# Substitutions in a minibinder against a Chromatiales DUF177 protein

The target, a DUF177 domain-containing protein from Chromatiales, or possibly one domain of it: MLTFPRTAQADPAEIESVFKEELAAMAPDELPLQRGMAHGSVADGERLSAMVIRADIDADHVRIRAGLFFSSVVAGCACHNDPTPMAEEAEYCEASFEIERPGGSTVVRLLD

The starting design, a minibinder of 91 residues: SPNEKERFLVQLELSEIKGGLDKILAQLDIEAKSAKEADKKTDEYVKLFKKAAKNIPDEDVFLDVKVFLAREDEPLKLIGEFEIDSEELKQ

Predicted structure:
Amino acid sequence: MLTFPRTAQADPAEIESVFKEELAAMAPDELPLQRGMAHGSVADGERLSAMVIRADIDADHVRIRAGLFFSSVVAGCACHNDPTPMAEEAEYCEASFEIERPGGSTVVRLLD
Amino acid sequence: SPNEKERFLVQLELSEIKGGLDKILAQLDIEAKSAKEADKKTDEYVKLFKKAAKNIPDEDVFLDVKVFLAREDEPLKLIGEFEIDSEELKQ
């Protein structure tokens, strides 16, 4: 279950920085990176960075549109002994985070 | 050592002209052997952002991209900077 309790309780002026910190502390596999990947075979969120594109805040929710920068690995084809190491690819996807206040229960949805 | 990997920080700043807000929205931590390779990797991330962002509403947004060399115990050194305006984002 995905939660953003700090973001849910943050003051509006600090919401973007608090969100980025809370996201960075999260295990990358909690995020839909594999589904948002466009180029590689295996998503790698070790160096994940987020950009807050838009934040809409009301009494009951914090709604964040975020750009997610990560990488992926393109697994080499095993046919005929491809010796090339797996190549790293740049990845980017956008997601919406609907964060309930004050508990931080969150729904993440990939955006096209 | 010319083949040693170095660390670079790529700073992406998204601004809304009507909102008047300039913020550092993301910092990418990348490794590259040279400033030229770092610029190439930066361009790859920016290209992906542009493809995903071309449906952004016409709200006068632009992206400012700064590339810094990040060496241990030294100040960040700006090695490149460019801007992507709303017209280019819509391509």

The site lay mostly on the target's β-strands, where M51, F69, A90 and Y92 offered a largely hydrophobic surface among polar residues such as R47, S49 and E88. A target helix added E16 and K20. The binder met this site mainly with its second strand and its first helix.

All structures and outcomes here were computed, with binding judged from models of the complex and never measured. Each trial made one substitution in the baseline, the best design up to that point.

## Trial 1: A26→Y

A26, on the binder's second strand, rested against target F69. With tyrosine there, the design came out behind in the prediction. The variant could not be placed reliably on the target; perhaps this position had little room for more than a methyl group.

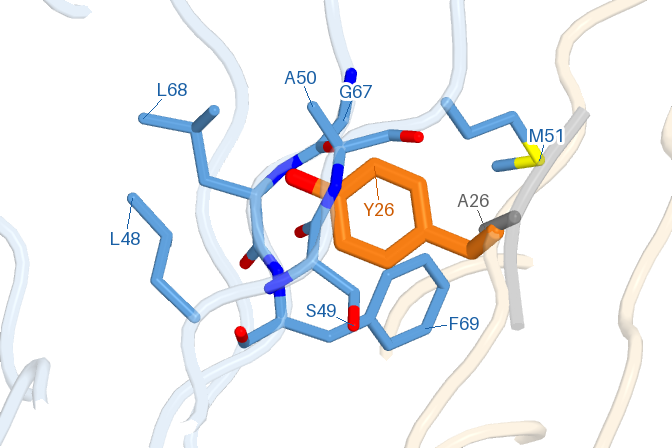
A26→Y overlaid on the earlier pose near target S49, M51 and F69, with the old side chain gray, the new one orange and the target's residues blue. In every panel, a dashed line is a polar contact in that particular model; the text counts only contacts that most of the models share.

## Trial 2: L48→N

The binder's helix laid L48 across target A90, E91 and Y92. Asparagine in its place was predicted to destabilize the complex greatly, and no dependable binding arrangement emerged. A shorter, polar side chain probably could not cover this patch as leucine had.

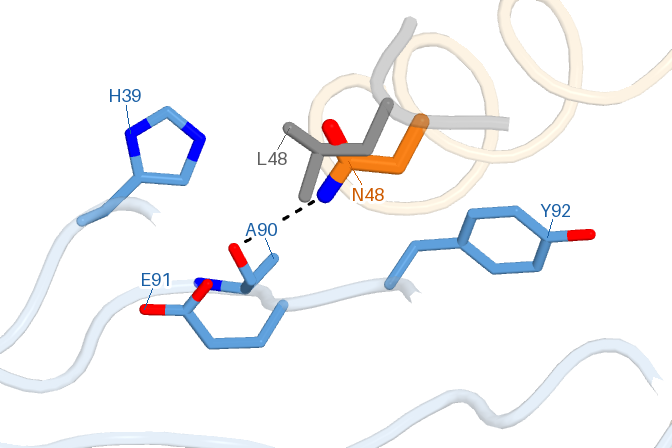
L48→N beside target A90, E91 and Y92.

## Trial 3: E16→A

The binder's own E16, on its first strand, had no consistent partner on the target. Changing it to alanine was inferior by the score and left the binding geometry uncertain. The contacts did not explain the loss.

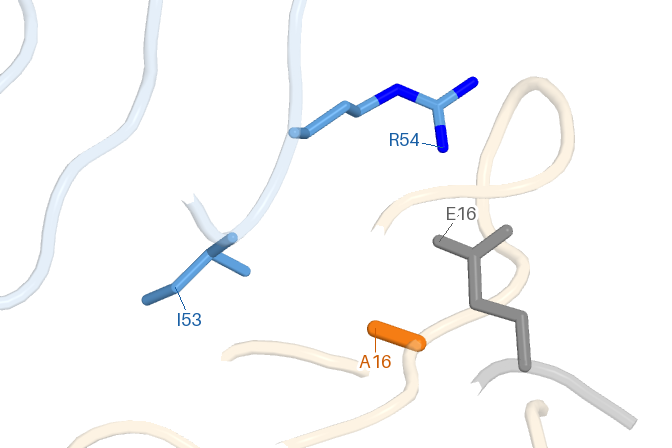
E16→A superimposed on the earlier pose, near target I53 and R54.

## Trial 4: F49→Y

Tyrosine added a hydroxyl to F49, a binder helix residue that touched target M51. Predicted affinity fell, and the model gave no trustworthy placement. A hydroxyl is costly to bury without a hydrogen-bond partner, which may have been the difficulty here.

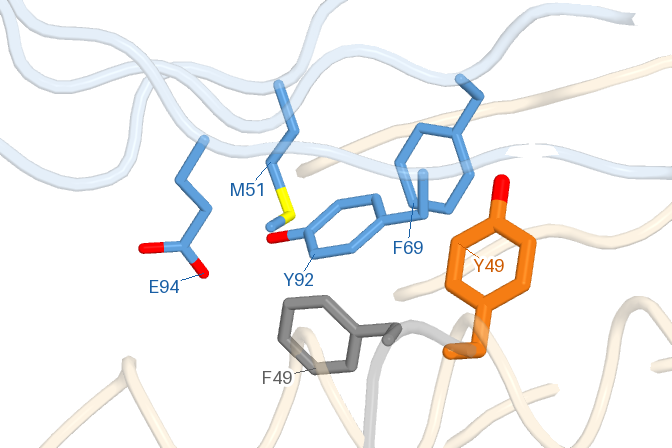
F49→Y with target M51, F69, Y92 and E94.

## Trial 5: L12→F

From the binder's first strand, L12 reached target F69. Phenylalanine at this position was superior by the score, and L12→F was carried into the baseline. The new residue met the same partner, so the gain may have come from a better fit, with a broad aromatic ring covering F69 more fully than leucine could.

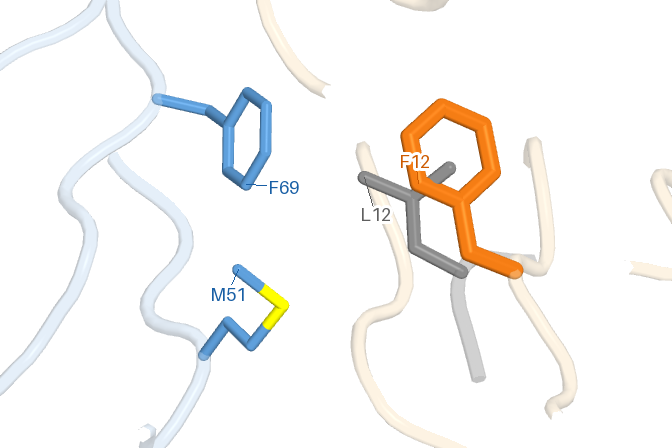
L12→F next to target M51 and F69.

## Trial 6: E44→Y

E44, on the binder's helix, only grazed target A90. The tyrosine variant came out far behind in the prediction, with no well-defined position on the target. So light a contact did not account for so large a loss, although a bulky ring may have been hard to accommodate.

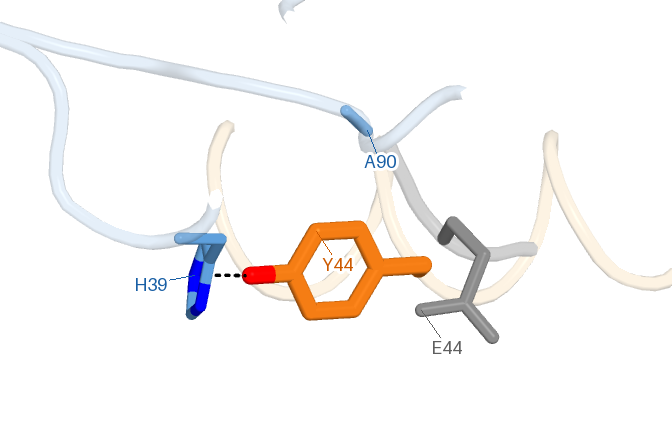
E44→Y near target H39 and A90.

## Trial 7: L25→W

Binder L25, on the second strand, made a backbone hydrogen bond to target K20 and leaned against M51. With tryptophan there, predicted affinity fell sharply. The complex could not be modelled with confidence, but the large indole plausibly did not fit the space that leucine had occupied.

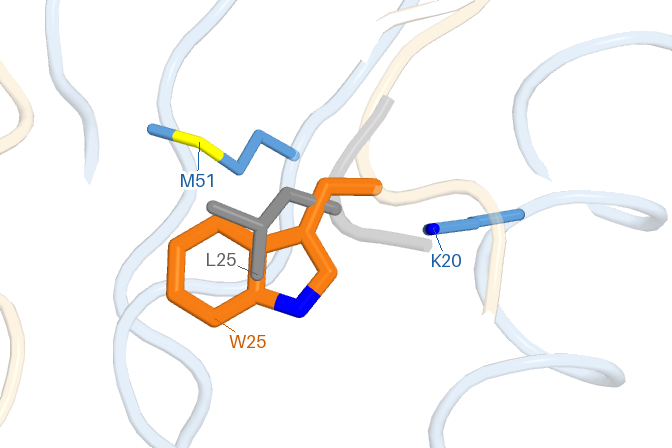
L25→W with target K20 and M51.

## Trial 8: L28→F

Farther along the same binder strand, L28 lay against target F69. Phenylalanine was far inferior by the score and yielded no reliable arrangement. The larger, wholly nonpolar ring may have suited this spot poorly. The same exchange had helped at binder position 12, so sharing a target partner did not make two positions equivalent.

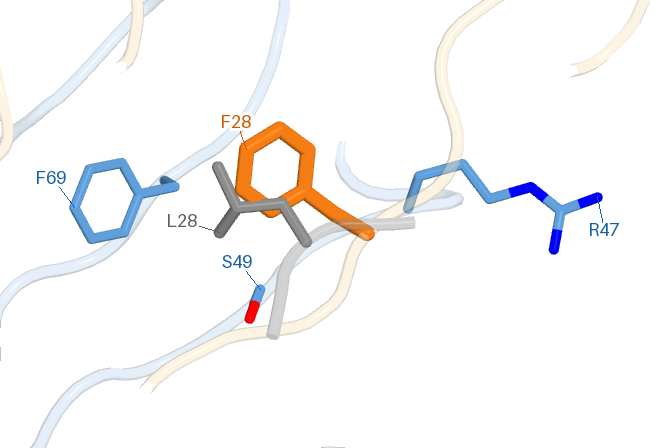
L28→F among target R47, S49 and F69.

## Trial 9: F49→L

In the baseline carrying F12, binder F49 touched both M51 and F69 of the target. Leucine was predicted to destabilize the complex. It kept the contact with M51 but no longer reached F69. Together with the tyrosine result, this suggested that the position needed both the reach and the nonpolar character of phenylalanine.

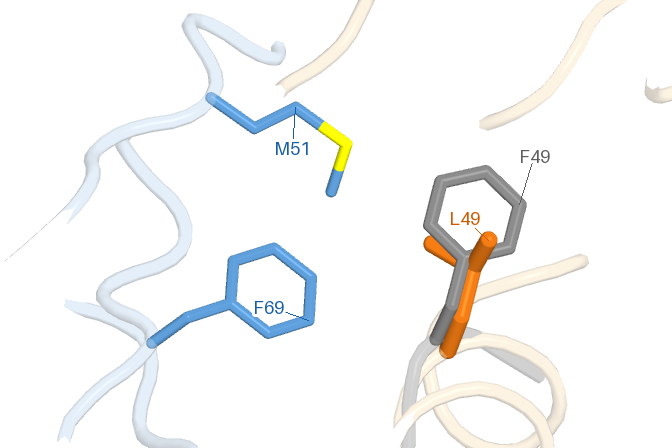
F49→L beside target M51 and F69.

## Trial 10: E31→M

E31, on the binder's second strand, lay along target R47 and formed a salt bridge with it. Methionine left predicted affinity essentially unchanged, and the baseline kept glutamate. M31 still rested against R47, without the charge pairing. The salt bridge may have been worth little, as is common near solvent, or nonpolar contact may have made up for it.

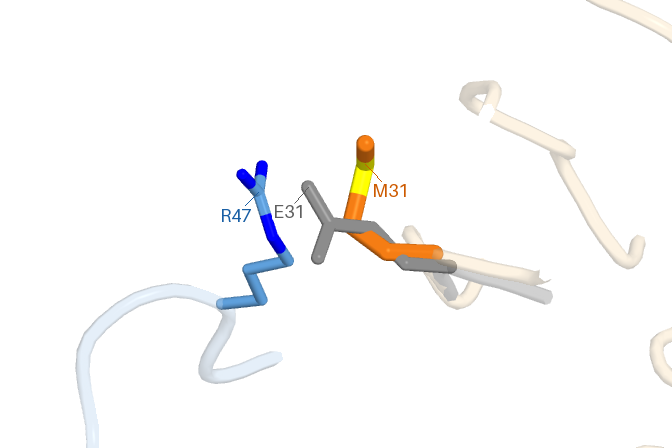
E31→M alongside target R47.

## Trial 11: Y45→L

Y45, on the binder's helix, contacted target F69 and A90 and hydrogen-bonded to the backbone of F70. The leucine variant came out far behind in the prediction, and its placement was unresolved. Leucine has neither the ring nor the hydroxyl, so it probably gave up both surface contact and a polar anchor.

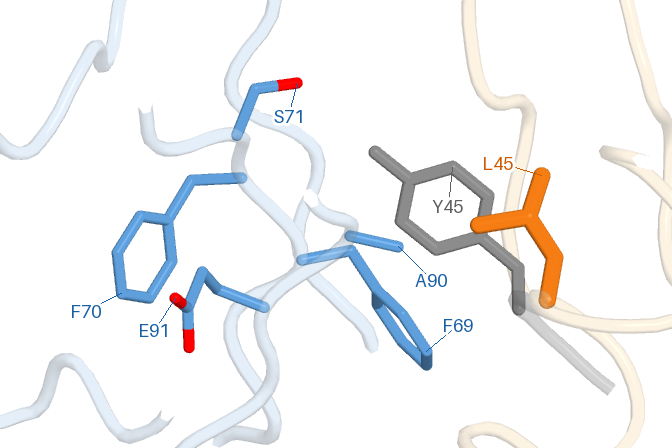
Y45→L with target F69, F70 and A90.

## Trial 12: L25→I

Isoleucine, an isomer of leucine, replaced binder L25, which touched target M51 and bonded through its backbone to K20. The change was predicted to destabilize the complex strongly. I25 still met M51, but the hydrogen bond was gone. Branching closer to the main chain may have nudged the strand out of position, which is one way a side chain can affect a backbone interaction.

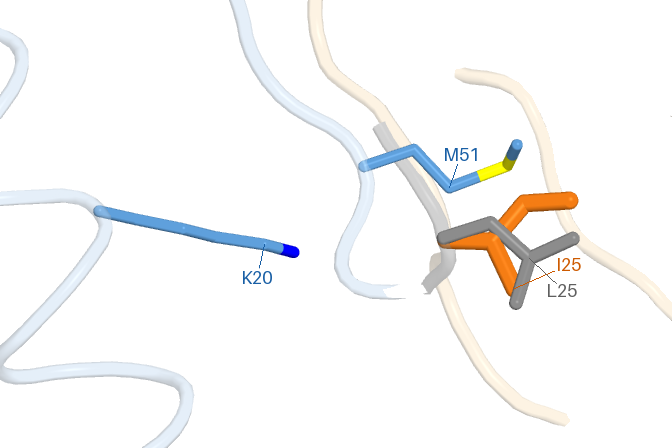
L25→I next to target K20 and M51.

## Trial 13: Y45→V

Valine was tried in place of binder Y45, the residue that sat against target F69 and A90 and bonded to the F70 backbone. Predicted affinity fell steeply, and no convincing binding mode was found. As with leucine, the likely lesson was that a smaller hydrophobic group could not supply tyrosine's reach or its hydrogen bond.

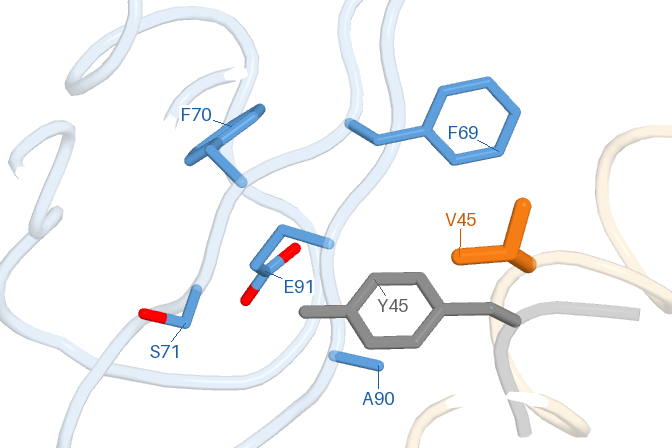
Y45→V laid over the earlier pose, with target F69, F70 and A90.

## Trial 14: K41→Q

In the baseline, K41 on the binder's helix formed a salt bridge with target E88. Glutamine was far inferior by the score, and the model could not settle the binder's position. Loss of the positive charge was the likely cause. Compared with the outcome at binder E31, this suggested that salt bridges in one interface can differ widely in value.

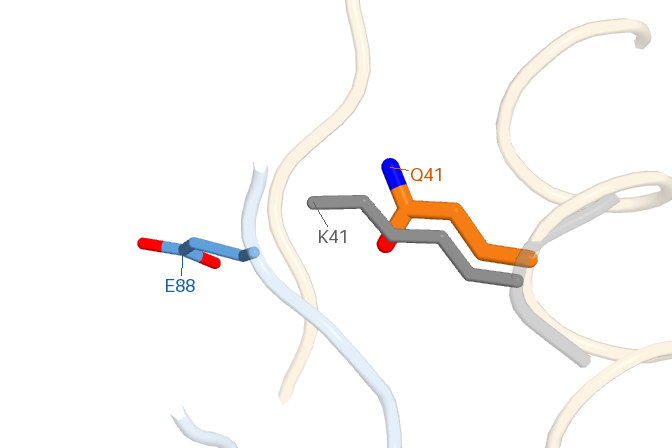
K41→Q near target E88.

## Trial 15: L25→N

Asparagine put a polar group of similar size in place of binder L25, the partner of target M51 and K20. The design came out far behind in the prediction, with no dependable geometry. It probably lost the hydrophobic contact with M51. Along with tryptophan and isoleucine, it pointed to a need for both leucine's shape and its nonpolar surface.

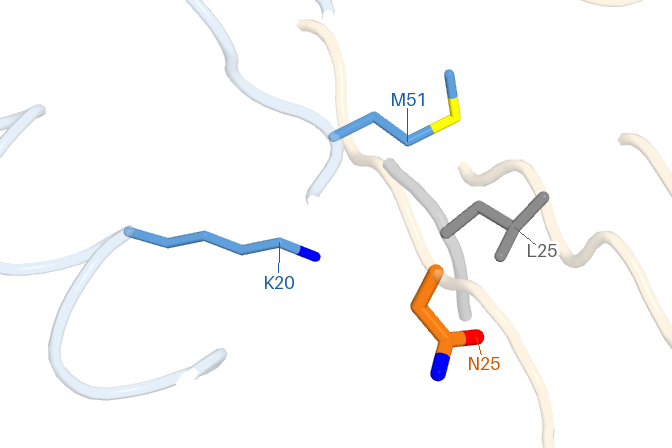
L25→N overlaid on the earlier pose, beside target K20 and M51.

## Trial 16: L28→H

Histidine replaced binder L28, whose partner on the target was F69. Predicted affinity rose sharply, and L28→H joined L12→F in the baseline.

H28 stayed against F69, extended its contact to target R47 and S49, and formed a hydrogen bond with S49. This spot bordered both nonpolar and polar residues, and a compact ring with hydrogen-bonding nitrogens could probably serve both, as phenylalanine could not.

Other contacts rearranged too. Binder A26 and A52 gained contact with target M51, and binder L48 with F69. Meanwhile binder F12 and Y45 parted from target F69, and F49 from M51. The gain may therefore have reflected this wider resettling as well as the new hydrogen bond.

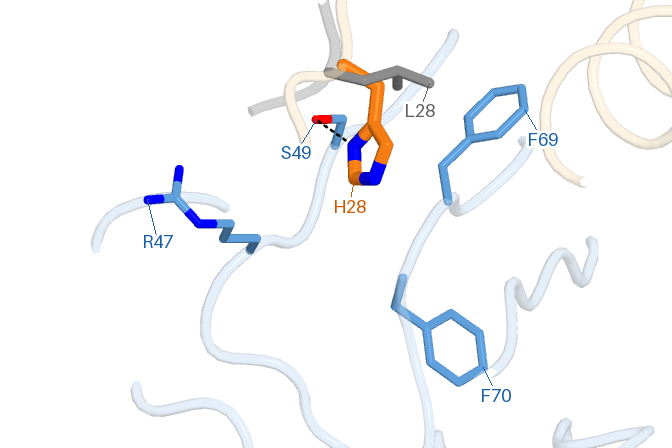
L28→H among target R47, S49, F69 and F70.

## Trial 17: I56→F

In the new baseline, I56 in a binder loop touched target M51. Phenylalanine there was inferior by the score.

F56 reached target I53 as well as M51, but the binder shifted. Its I24 now met target M51 and F69, while its L25 left M51 and bonded through the backbone to S49 instead of K20. The salt bridge between binder K23 and target E16 also broke. The added contacts apparently did not repay the displacement of the second strand.

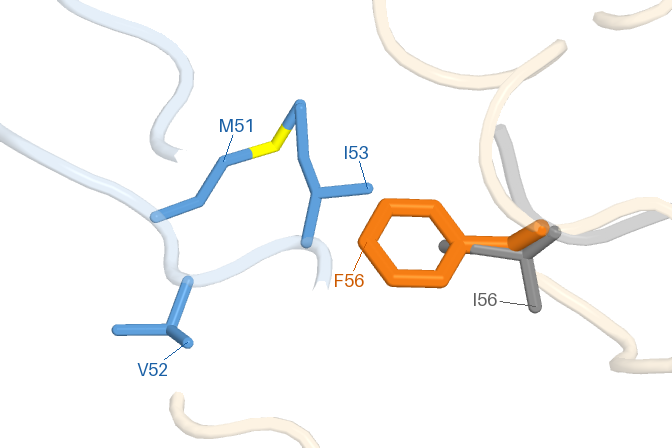
I56→F with target M51, V52 and I53.

## Trial 18: E44→Q

Binder E44 now sat close to target E89, a pairing of like charges, and glutamine removed the binder's charge while keeping a similar shape. The substitution was predicted to destabilize the complex greatly.

Q44 only brushed target E89 and A90. Binder Y45 regained target F69 and F49 regained M51, but binder A52 lost F69, and binder R7 came near the similarly positive target R47. These changes partly reversed the resettling seen with H28, though they did not clearly explain the loss. Since tyrosine had also fared badly here, glutamate may have had a role beyond its target contacts, perhaps in supporting the binder's helix.

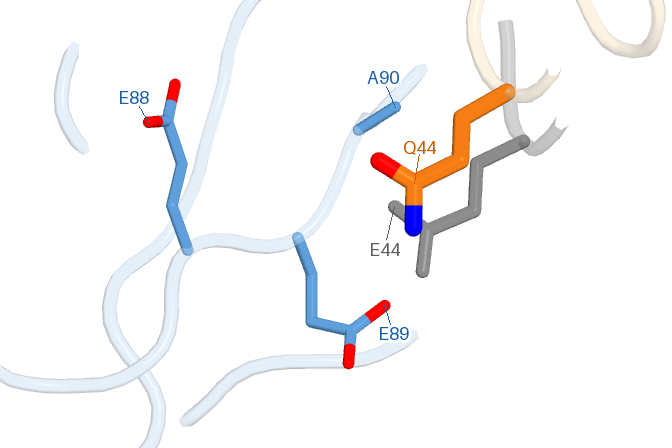
E44→Q near target E88, E89 and A90.

## Trial 19: A26→V

Valine added two methyl groups to binder A26, which in this baseline lay against target M51. The variant came out far behind in the prediction.

V26 met target F69 instead, and the binder moved. Its I24 gained target M51 and its H28 gained S71, but its K23 lost the salt bridge to E16. Binder L25 again left M51 and switched its backbone bond from K20 to S49. Read alongside the tyrosine result, this suggested that the strand needed a very small residue here to stay seated.

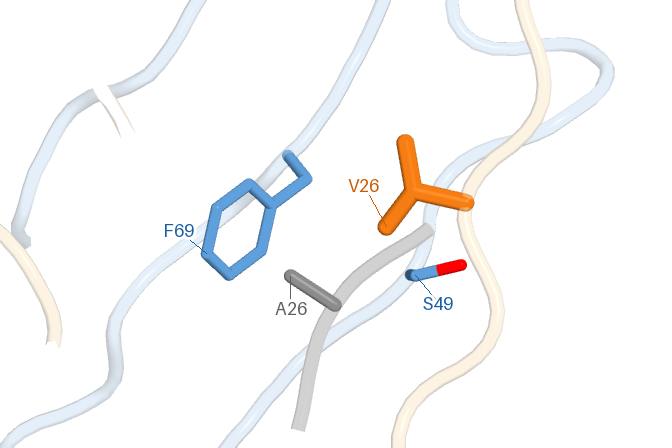
A26→V with target S49 and F69, the earlier binder superimposed on the new pose.

## The resulting design

The best design overall came from trial 16 and carried L12→F and L28→H. It was far superior to the starting design by the score, and its interface was predicted with confidence.

Its sequence: SPNEKERFLVQFELSEIKGGLDKILAQHDIEAKSAKEADKKTDEYVKLFKKAAKNIPDEDVFLDVKVFLAREDEPLKLIGEFEIDSEELKQ

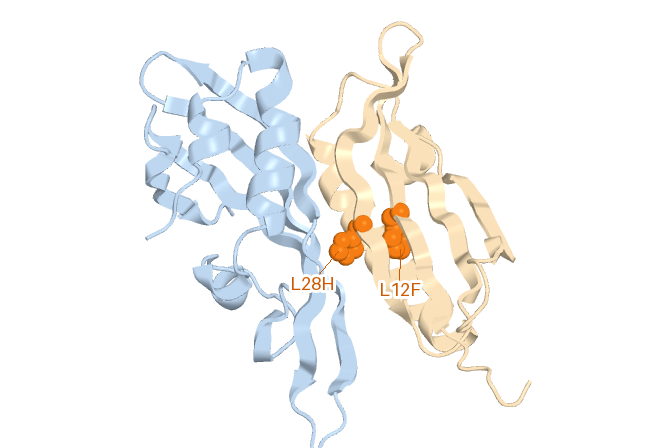
The whole final complex, with the target pale blue, the binder pale orange and the side chains changed by L12→F and L28→H as orange spheres.

## What this target wanted from a binder

The predictions favored a binder that covered target M51, F69, A90 and Y92 with closely fitting side chains and secured them with polar contacts. On the binder's second strand, that meant leucine at 25, with its backbone bond to target K20, a small alanine at 26, and histidine at 28 to span target F69 and S49. Phenylalanine was favored over leucine at binder position 12, although its contact with F69 did not persist in the final model.

On the binder's helix, the predictions favored lysine at 41 opposite target E88, tyrosine at 45 to reach the F70 backbone, leucine at 48 over A90 and Y92, and phenylalanine at 49 against F69. They also preferred to keep the binder's glutamates at 16 and 44, for reasons the contacts left unclear. Position 31 accepted either glutamate or methionine.

The changes to avoid in the binder were added bulk at 25, 26 or 56, β-branching at 25 or 26, phenylalanine at 28, polar groups at 25, 48 or 49, aliphatic replacements for the rings at 45 and 49, and loss of the charge at 41. Where new contacts came at the cost of displacing the second strand, predicted affinity fell.